The target is a GIY-YIG domain-containing protein.

Target sequence: MSFERTPCVYILASQRNGTLYVGVTSDLESRIHQHRTNAAGGFSKRYRVKRLVWFEVHEEMEPAIIREKQLKKWNRAWKLRLIKETNPQWHDLAEDFGFETLR

Starting minibinder sequence: MTRRERRRRVRRYAYRAARRIARRVVRSGGRISGKAILREVRREAREIARRVDPNADSSIVYVIIMLQLRAFVRAFAAAQ

A model of the two together, with the target as the first chain:
Amino acid sequence: MSFERTPCVYILASQRNGTLYVGVTSDLESRIHQHRTNAAGGFSKRYRVKRLVWFEVHEEMEPAIIREKQLKKWNRAWKLRLIKETNPQWHDLAEDFGFETLR
Amino acid sequence: MTRRERRRRVRRYAYRAARRIARRVVRSGGRISGKAILREVRREAREIARRVDPNADSSIVYVIIMLQLRAFVRAFAAAQ
């Protein structure tokens, strides 16, 4: 069934105005869990980038992957504008999915 | 309304919508297209977001409904 996946492009931040990480997934909840438990490893683990500050839902993975590649090429100022337009307080959006507040 | 209270209301509304849609999906035996299901979820997400917060981004609600929908479909199918 096509709804078994929920393609999303997302941005993690280490803190307000902090280090940004752009990713893509078909299961946002599972991916956030991986980042929070350091199972995702790499950049997000090294720089402690775990706060979900922005995401965008897509109908298919291909457009989501294209969008992720575009966002990775954007300069920091453009990514900051994207976050501030919908999440000016830099809330951790993962809390809306039932995750605990990060420490 | 607090952000915490808003979050609780969104989850409650999304739960009800997901359950209703899942029941329809299972009863239909696959006759409802995946695209039609996604359109209905998007519509529900927009309506729930407006009810709770006039400035809310419905994308959060959409993801919550989708997570619950998948869980309900699995549960209803397993009960048959």
């Amino acid at each position: 069934m096509s709804f078994e996946r929920t393609p999303c492009v997302y941005i993690l931040a280490s803190q307000r105005n902090g280090t940004l990480y752009v990713g893509v997934t078909s299961d946002l909840e599972s991916r956030i869990h991986q980042h929070r438990t350091n199972a995702a490893g790499g950049f997000s683990k090294r720089y402690r980038v775990k706060r979900l500050v922005w995401f965008e839902v897509h109908e298919e993975m291909e457009p989501a992957i294209i969008r992720e590649k575009q966002l990775k090429k954007w300069n920091r100022a453009w990514k900051l504008r994207l976050i501030k337009e919908t999440n000016p307080q830099w809330h951790d959006l993962a809390e809306d999915f039932g995750f605990e507040t990060l420490r | 309304m607090t952000r915490r209270e808003r979050r609780r209301r969104v989850r409650r509304y999304a739960y009800r919508a997901a359950r209703r849609i899942a029941r329809r999906v299972v009863r239909s035996g696959g006759r409802i297209s995946g695209k039609a299901i996604l359109r209905e979820v998007r519509r529900e997400a927009r309506e729930i977001a407006r009810r709770v917060d006039p400035n809310a981004d419905s994308s959060i609600v959409y993801v919550i409904i989708m997570l619950q929908l998948r869980a309900f479909v699995r549960a209803f199918a397993a009960a048959q």

Every complex described here is a computed model, and every outcome is a prediction drawn from such models, not a measurement.

What happens with threonine in place of the binder's Tyr62, in its third helix?

Prediction: The mutation is predicted to impair binding. Tyrosine rests against Val57 on a target strand, whereas the mutant cannot be placed reliably on the target. Threonine may be too short to cover that surface. The starting design stays.

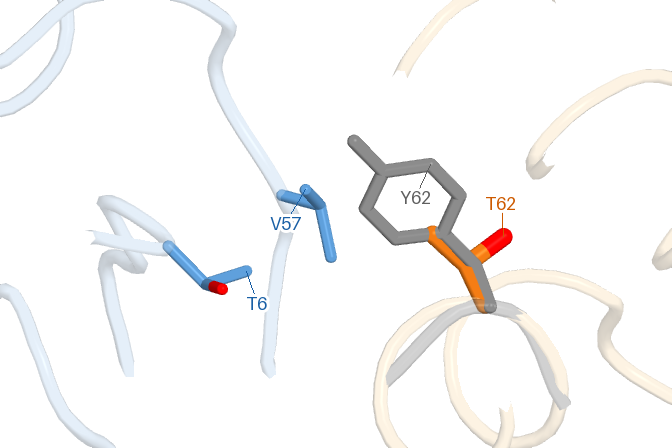
Threonine in place of binder Tyr62, with the old side chain gray, the new one orange and target Thr6 and Val57 blue. Dashes in these pictures mark polar contacts in a single prediction; only those that persist from model to model count as bonds in the text.

What does glutamine do in place of Ile60, in the same binder helix?

Prediction: This mutant is inferior to the starting design by the score and is set aside. Isoleucine lies against target Phe55 and Asp96, and with glutamine the model finds no dependable arrangement. A polar amide is probably a poor substitute for hydrocarbon beside the aromatic ring.

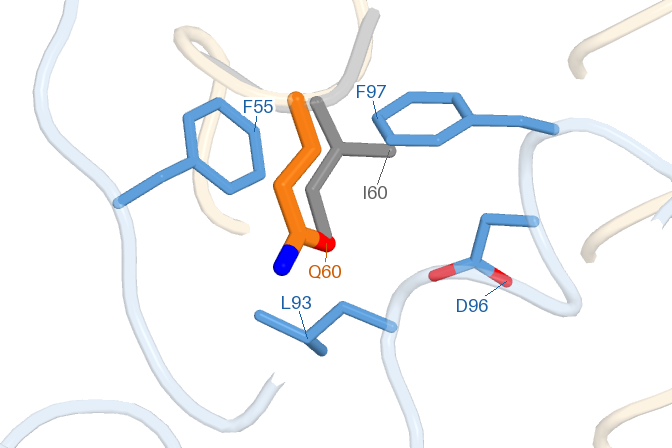
Glutamine in place of binder Ile60, overlaid on the earlier design's pose, with target Phe55, Leu93, Asp96 and Phe97.

How about glutamine in place of the binder's neighboring Ser59?

Prediction: Binding is predicted to improve greatly, making this the best design so far. Serine meets only target Phe55. Glutamine lies along target Phe55, Glu56 and Val57 and hydrogen bonds to the backbone of Phe55 and Val57. Its longer reach and its amide, which can both donate and accept hydrogen bonds, appear well matched to this strand.

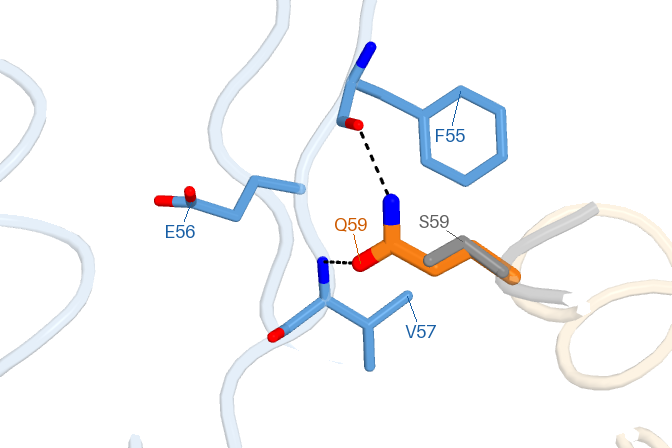
Glutamine in place of binder Ser59, with target Phe55, Glu56 and Val57.

What comes of lysine in place of Leu38, in the binder's second helix?

Prediction: The mutant is about level with the best design so far by the score, so leucine stays. Either side chain leans on Phe3 in a target loop, which suggests that the hydrocarbon stem of lysine can stand in for leucine.

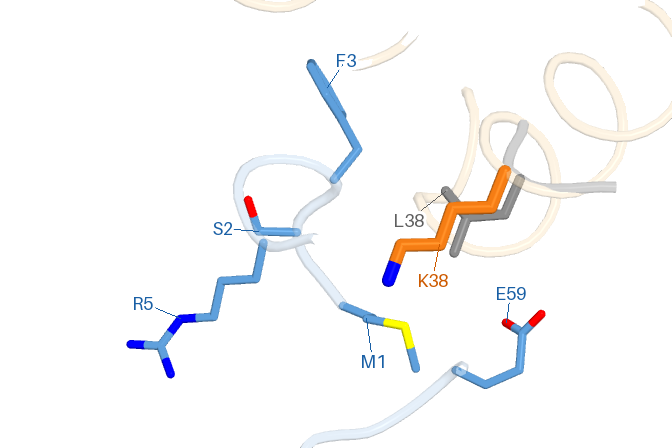
Lysine in place of binder Leu38, with target Ser2, Phe3, Arg5 and Glu59.

What is the effect of leucine in place of Ala56, in a binder loop?

Prediction: It is predicted to improve binding and is carried forward. Neither residue keeps a lasting contact with the target. Elsewhere, binder Arg6 gains a salt bridge to target Asp96, while binder Arg7 loses its bridge to target Glu95. These contacts do not clearly explain the gain.

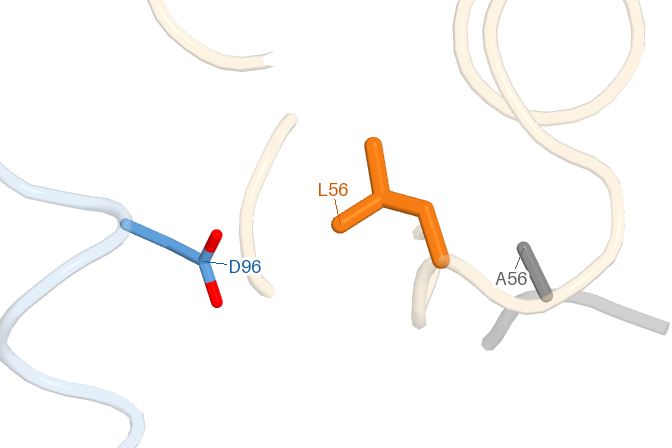
Leucine in place of binder Ala56, with target Asp96.

With Leu56 now in the binder, how does lysine fare in place of Leu38?

Prediction: This time the mutant is superior by the score and becomes the best design so far. Leucine touches target Phe3 and Glu59. Lysine keeps the Phe3 contact and hydrogen bonds to the backbone of target Ser2, Arg5 and Glu59, while the backbone of binder Gly34 gains a bond to Ser2. An amino group suits backbone carbonyls, but the earlier lysine mutant lacks these bonds, so the benefit seems to depend on the rest of the binder.

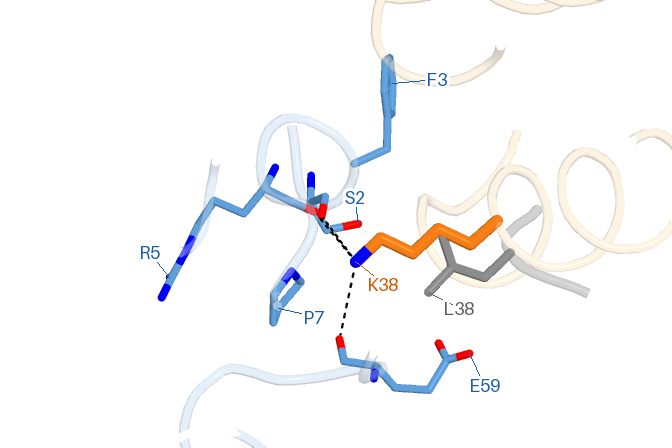
Lysine in place of binder Leu38, with target Ser2, Phe3, Arg5, Pro7 and Glu59.

What if valine stands in place of Arg70, in the binder's third helix?

Prediction: Valine is predicted to impair binding and is not kept. Arginine lies against target Phe3 and Glu4 and hydrogen bonds to their backbone and to target Thr6. Valine preserves the packing, but its side chain cannot make those bonds, a likely cause of the decline. The bond from binder Gly34 to target Ser2 also goes, although binder Ile64 now reaches target Asp96.

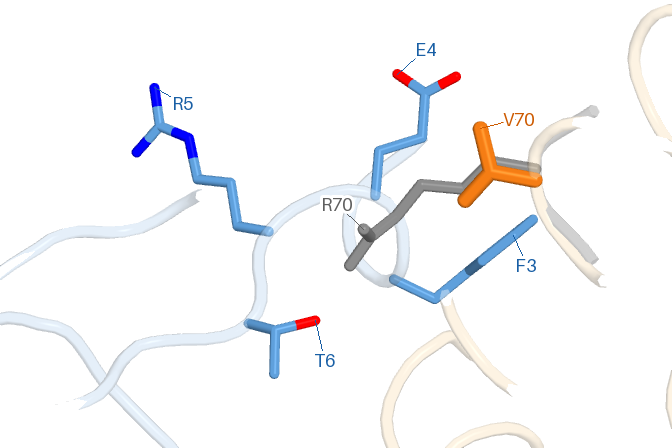
Valine in place of binder Arg70, with target Phe3, Glu4, Arg5 and Thr6.

How does the binder respond to arginine in place of Gln59 together with isoleucine in place of Leu69, both in the third helix?

Prediction: By the score the pair is far inferior, and both are dropped. Arginine holds on to target Phe55 but loses glutamine's packing and backbone bond at target Val57. Isoleucine meets target Phe3 as leucine does, though binder Lys38 loses touch with that ring. Arginine's side chain cannot accept a hydrogen bond as glutamine's can, which may matter, but the two mutations are not tested apart.

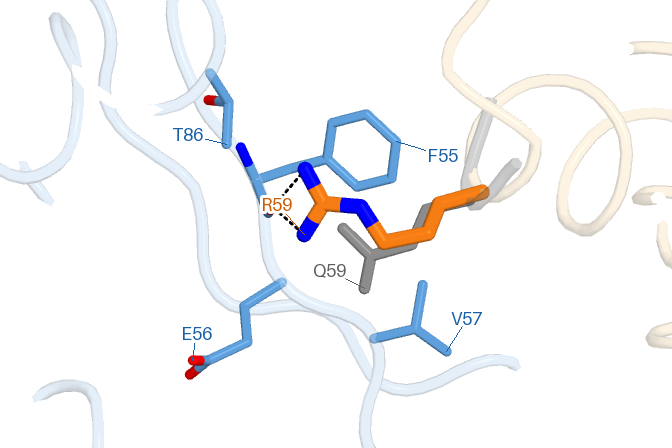
Arginine in place of binder Gln59, with target Phe55, Glu56, Val57 and Thr86.

And methionine in place of the binder's Leu69?

Prediction: Predicted binding is essentially unchanged, and leucine remains. Methionine, also hydrophobic, takes over the contact with target Phe3. Binder Arg70 gains a salt bridge to target Asp27 but loses its bond to the Phe3 backbone, and binder Arg7 and Gly34 lose hydrogen bonds to target Glu95 and Ser2, respectively. The gain and losses may roughly cancel.

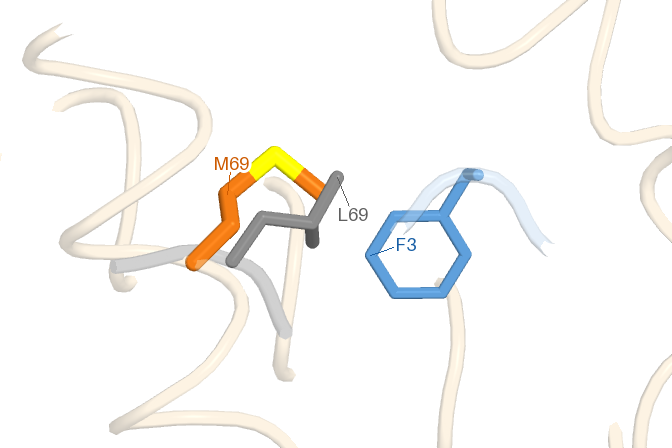
Methionine in place of binder Leu69, with target Phe3.

What follows from phenylalanine in place of Ile64, in the binder's third helix?

Prediction: The mutation is predicted to impair binding severely and is discarded. Isoleucine sits against target Phe97, whereas phenylalanine only grazes target Asp96, perhaps because the rigid ring does not fit the same space. Binder Arg7 gains salt bridges to target Glu95 and Asp96, but those from binder Arg6 to Asp96 and binder Arg74 to target Glu4 disappear.

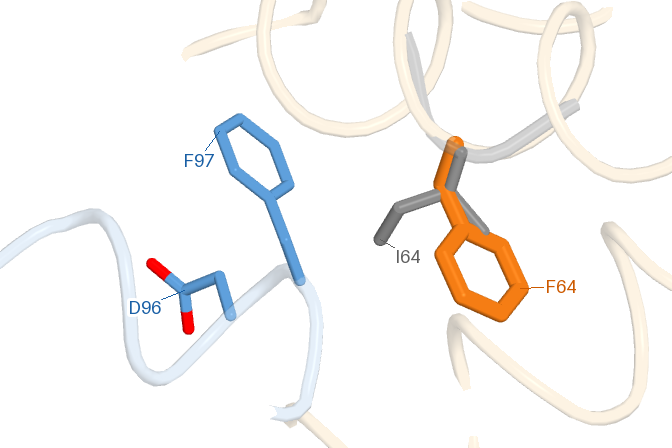
Phenylalanine in place of binder Ile64, with target Asp96 and Phe97.

What about tyrosine in place of Arg3, in the binder's first helix, along with lysine in place of its Tyr62?

Prediction: This mutant is far inferior by the score and goes no further. Tyr3 still rests on target His91, but a hydrogen bond replaces arginine's salt bridge to target Asp96. Lys62 pairs with target Glu59 and gives up tyrosine's packing on target Thr6 and Val57. Contacts shift elsewhere too. Losing the ring at position 62 could be costly, as the threonine mutant suggests, but either mutation may contribute.

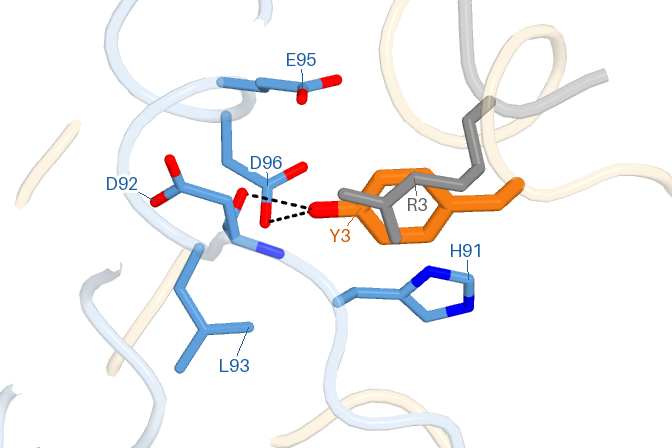
Tyrosine in place of binder Arg3, with target His91, Glu95 and Asp96.

How does the binder do with histidine in place of Arg3 and, in the third helix, alanine in place of Met66?

Prediction: Together they are predicted to impair binding greatly, so neither is kept. Histidine only brushes target His91 and Asp96, without arginine's salt bridge. Alanine loses methionine's contact with target Phe3 and scarcely reaches target Thr6. Shorter side chains seem to loosen separate parts of the interface, though the share of each is unknown.

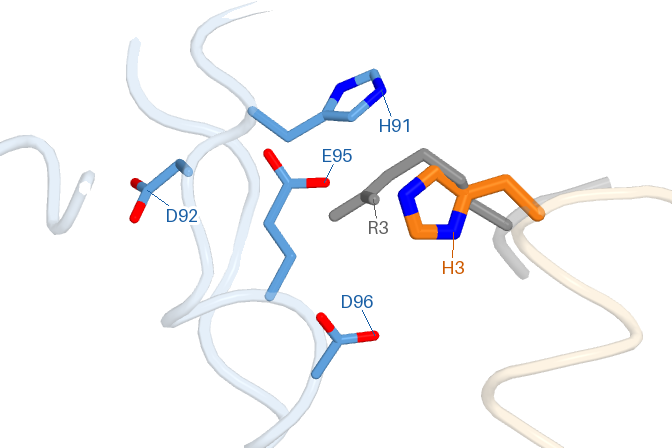
Histidine in place of binder Arg3, with target His91, Asp92, Glu95 and Asp96.

What does valine do in place of Ile37, in the binder's second helix?

Prediction: The score hardly moves, and isoleucine is retained. Both branched side chains contact target Phe3, so isoleucine's extra carbon appears to matter little here.

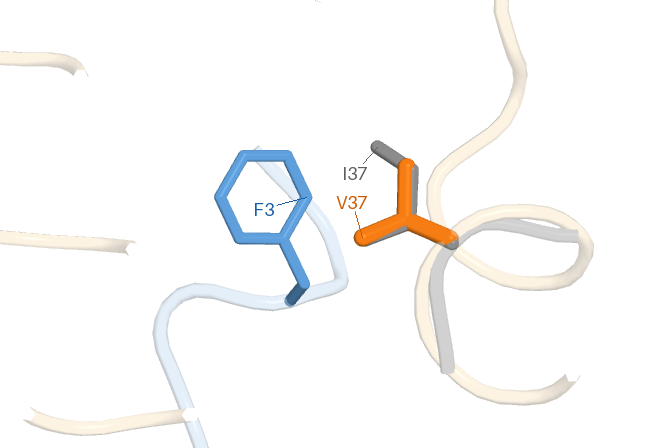
Valine in place of binder Ile37, with target Phe3.

What happens with isoleucine in place of the binder's Tyr62?

Prediction: The result is far inferior by the score, and tyrosine stays. Where tyrosine spans target Thr6 and Val57, isoleucine makes only glancing contact with Val57. Binder Lys38 also comes away from target Phe3, and binder Arg7 loses its bond to the backbone of target Glu95. Hydrophobic character alone seems insufficient without the ring's length and breadth.

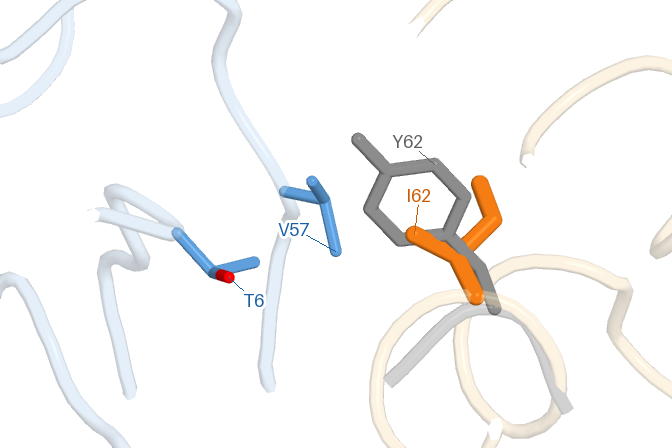
Isoleucine in place of binder Tyr62, with target Thr6 and Val57.

How does asparagine fare in place of Arg6, in the binder's first helix?

Prediction: Asparagine is predicted to impair binding and is left out. Arginine forms a salt bridge with target Asp96, while the shorter, neutral amide has no persistent partner on the target. Binder Lys38 also loses its bond to the backbone of target Arg5. A long, positive side chain probably suits the acidic patch around Asp96.

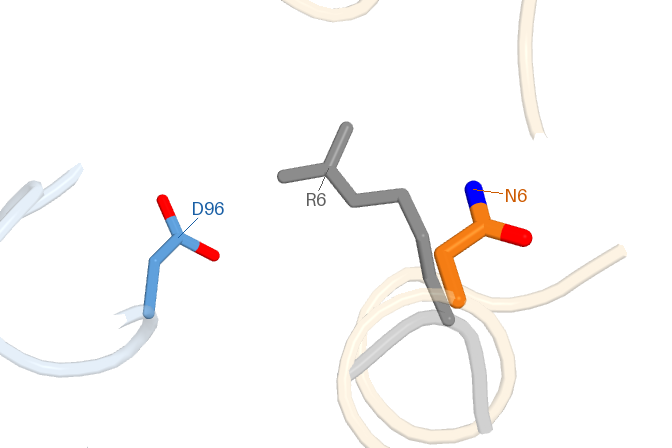
Asparagine in place of binder Arg6, with target Asp96.

What comes of serine in place of Val25, in the binder's first helix, plus phenylalanine in place of Leu67, in its third?

Prediction: The combination is inferior by the score and is not adopted. Valine sits against target Phe3, which serine hardly meets, while phenylalanine keeps leucine's contact with target Glu29. Target Glu4 loses its backbone bond with binder Arg70 and its salt bridge with binder Arg74. Thinner hydrophobic cover on Phe3 and added bulk at position 67 are both possible causes.

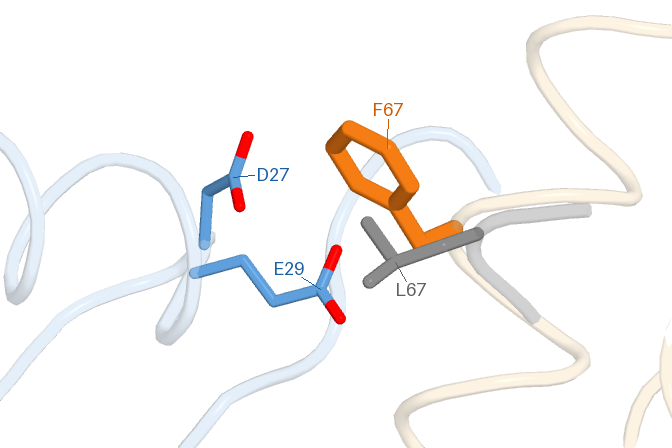
Phenylalanine in place of binder Leu67, with target Asp27 and Glu29.

What is the effect of valine in place of Ile64 with lysine in place of Arg70, both in the binder's third helix?

Prediction: The pair is predicted to improve binding, and this mutant becomes the best design so far. Valine only skims target Asp96 and Phe97, where isoleucine rests on Phe97. Lysine keeps arginine's packing and backbone bond at target Glu4 but not its contacts with target Phe3 and Thr6. Binder Arg7 gains packing and a salt bridge with target Glu95, and binder Val25 leaves Phe3. The contacts do not readily account for the improvement, and neither mutation can be credited alone.

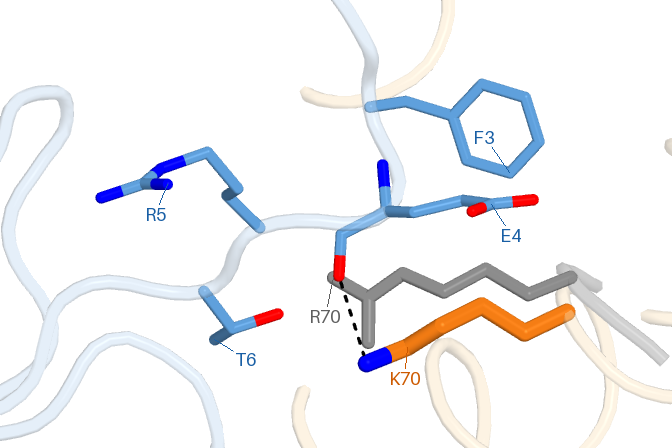
Lysine in place of binder Arg70, with target Phe3, Glu4, Arg5 and Thr6.

What if leucine stands in place of the binder's Ile60?

Prediction: Leucine is inferior by the score, so isoleucine remains. The contact with target Asp96 survives but that with target Phe55 does not, although binder Leu67 newly meets target Phe97. Since leucine and isoleucine are the same size, the position of the branch likely matters for reaching Phe55.

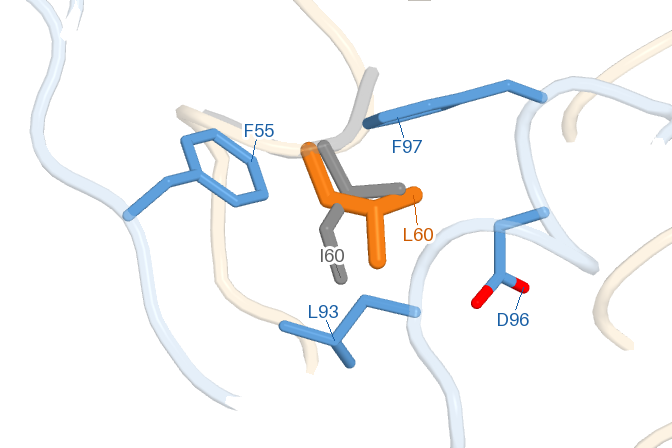
Leucine in place of binder Ile60, with target Phe55, Leu93, Asp96 and Phe97.

And lysine in place of the binder's Ile60?

Prediction: Lysine is predicted to impair binding sharply and is rejected. Isoleucine contacts target Phe55 and Asp96, but the mutant's modeled position is too uncertain for its contacts to be read. Despite the nearby acid, a charge is probably unwelcome against Phe55, in line with the glutamine result.

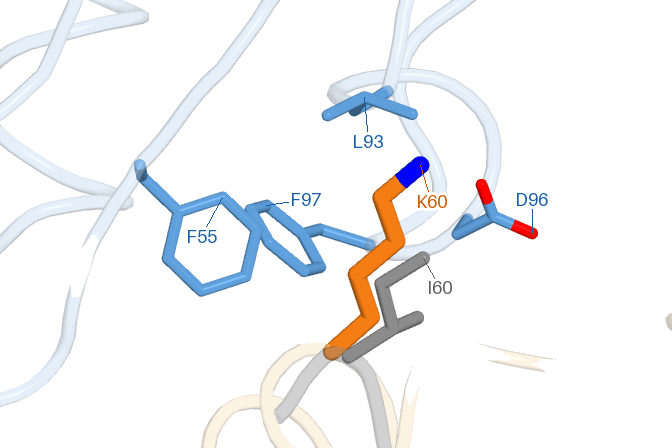
Lysine in place of binder Ile60, overlaid on the earlier design's pose, with target Phe55, Leu93, Asp96 and Phe97.

Which design ranks highest overall?

It has lysine in place of Leu38, leucine in place of Ala56, glutamine in place of Ser59, valine in place of Ile64 and lysine in place of Arg70. It is far superior to the starting binder by the score, and its interface is modeled with confidence.

Its sequence: MTRRERRRRVRRYAYRAARRIARRVVRSGGRISGKAIKREVRREAREIARRVDPNLDSQIVYVVIMLQLKAFVRAFAAAQ

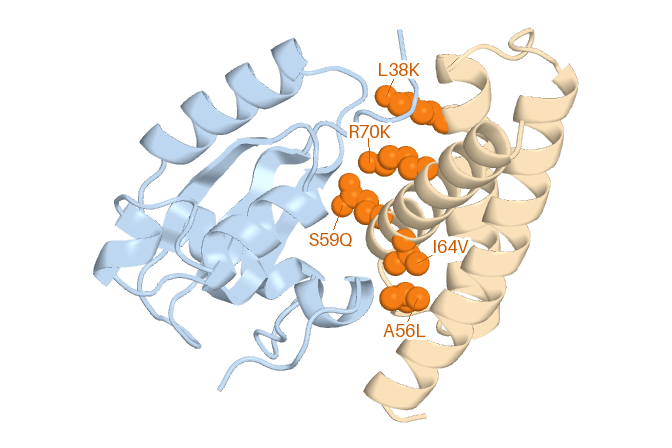
The whole final complex, with the target pale blue, the binder pale orange and the side chains that differ from the start as orange spheres.

What does this target want from a binder?

Along the target strand from Phe55 to Val57, the predictions favor a binder with glutamine at 59 to hydrogen bond to the backbone, isoleucine at 60 against Phe55 and tyrosine at 62 across Val57 and target Thr6. Binder Val63, never varied, adds packing on target Phe55 and Phe97.

Around target Phe3, they favor a hydrophobic cluster of binder Ile37, Met66, Leu69 and Val73, with valine tolerated at 37 and methionine at 69. Long, positive side chains at binder positions 38 and 70 bond to the backbone of the same target loop, although the benefit of Lys38 depends on context and Lys70 is tested only alongside Val64. Arginines in the binder's first helix complement target Glu95 and Asp96, and binder Arg42 pairs with target Glu59. Binder Leu56 is favored without any lasting contact of its own.

In the binder, the predictions argue against polar, charged or differently branched residues at 60, threonine or isoleucine at 62, phenylalanine at 64, valine at 70 and asparagine at 6. Replacing Arg3, Val25, Gln59, Met66 or Leu67 also looks risky, though those losses appear only in paired mutations.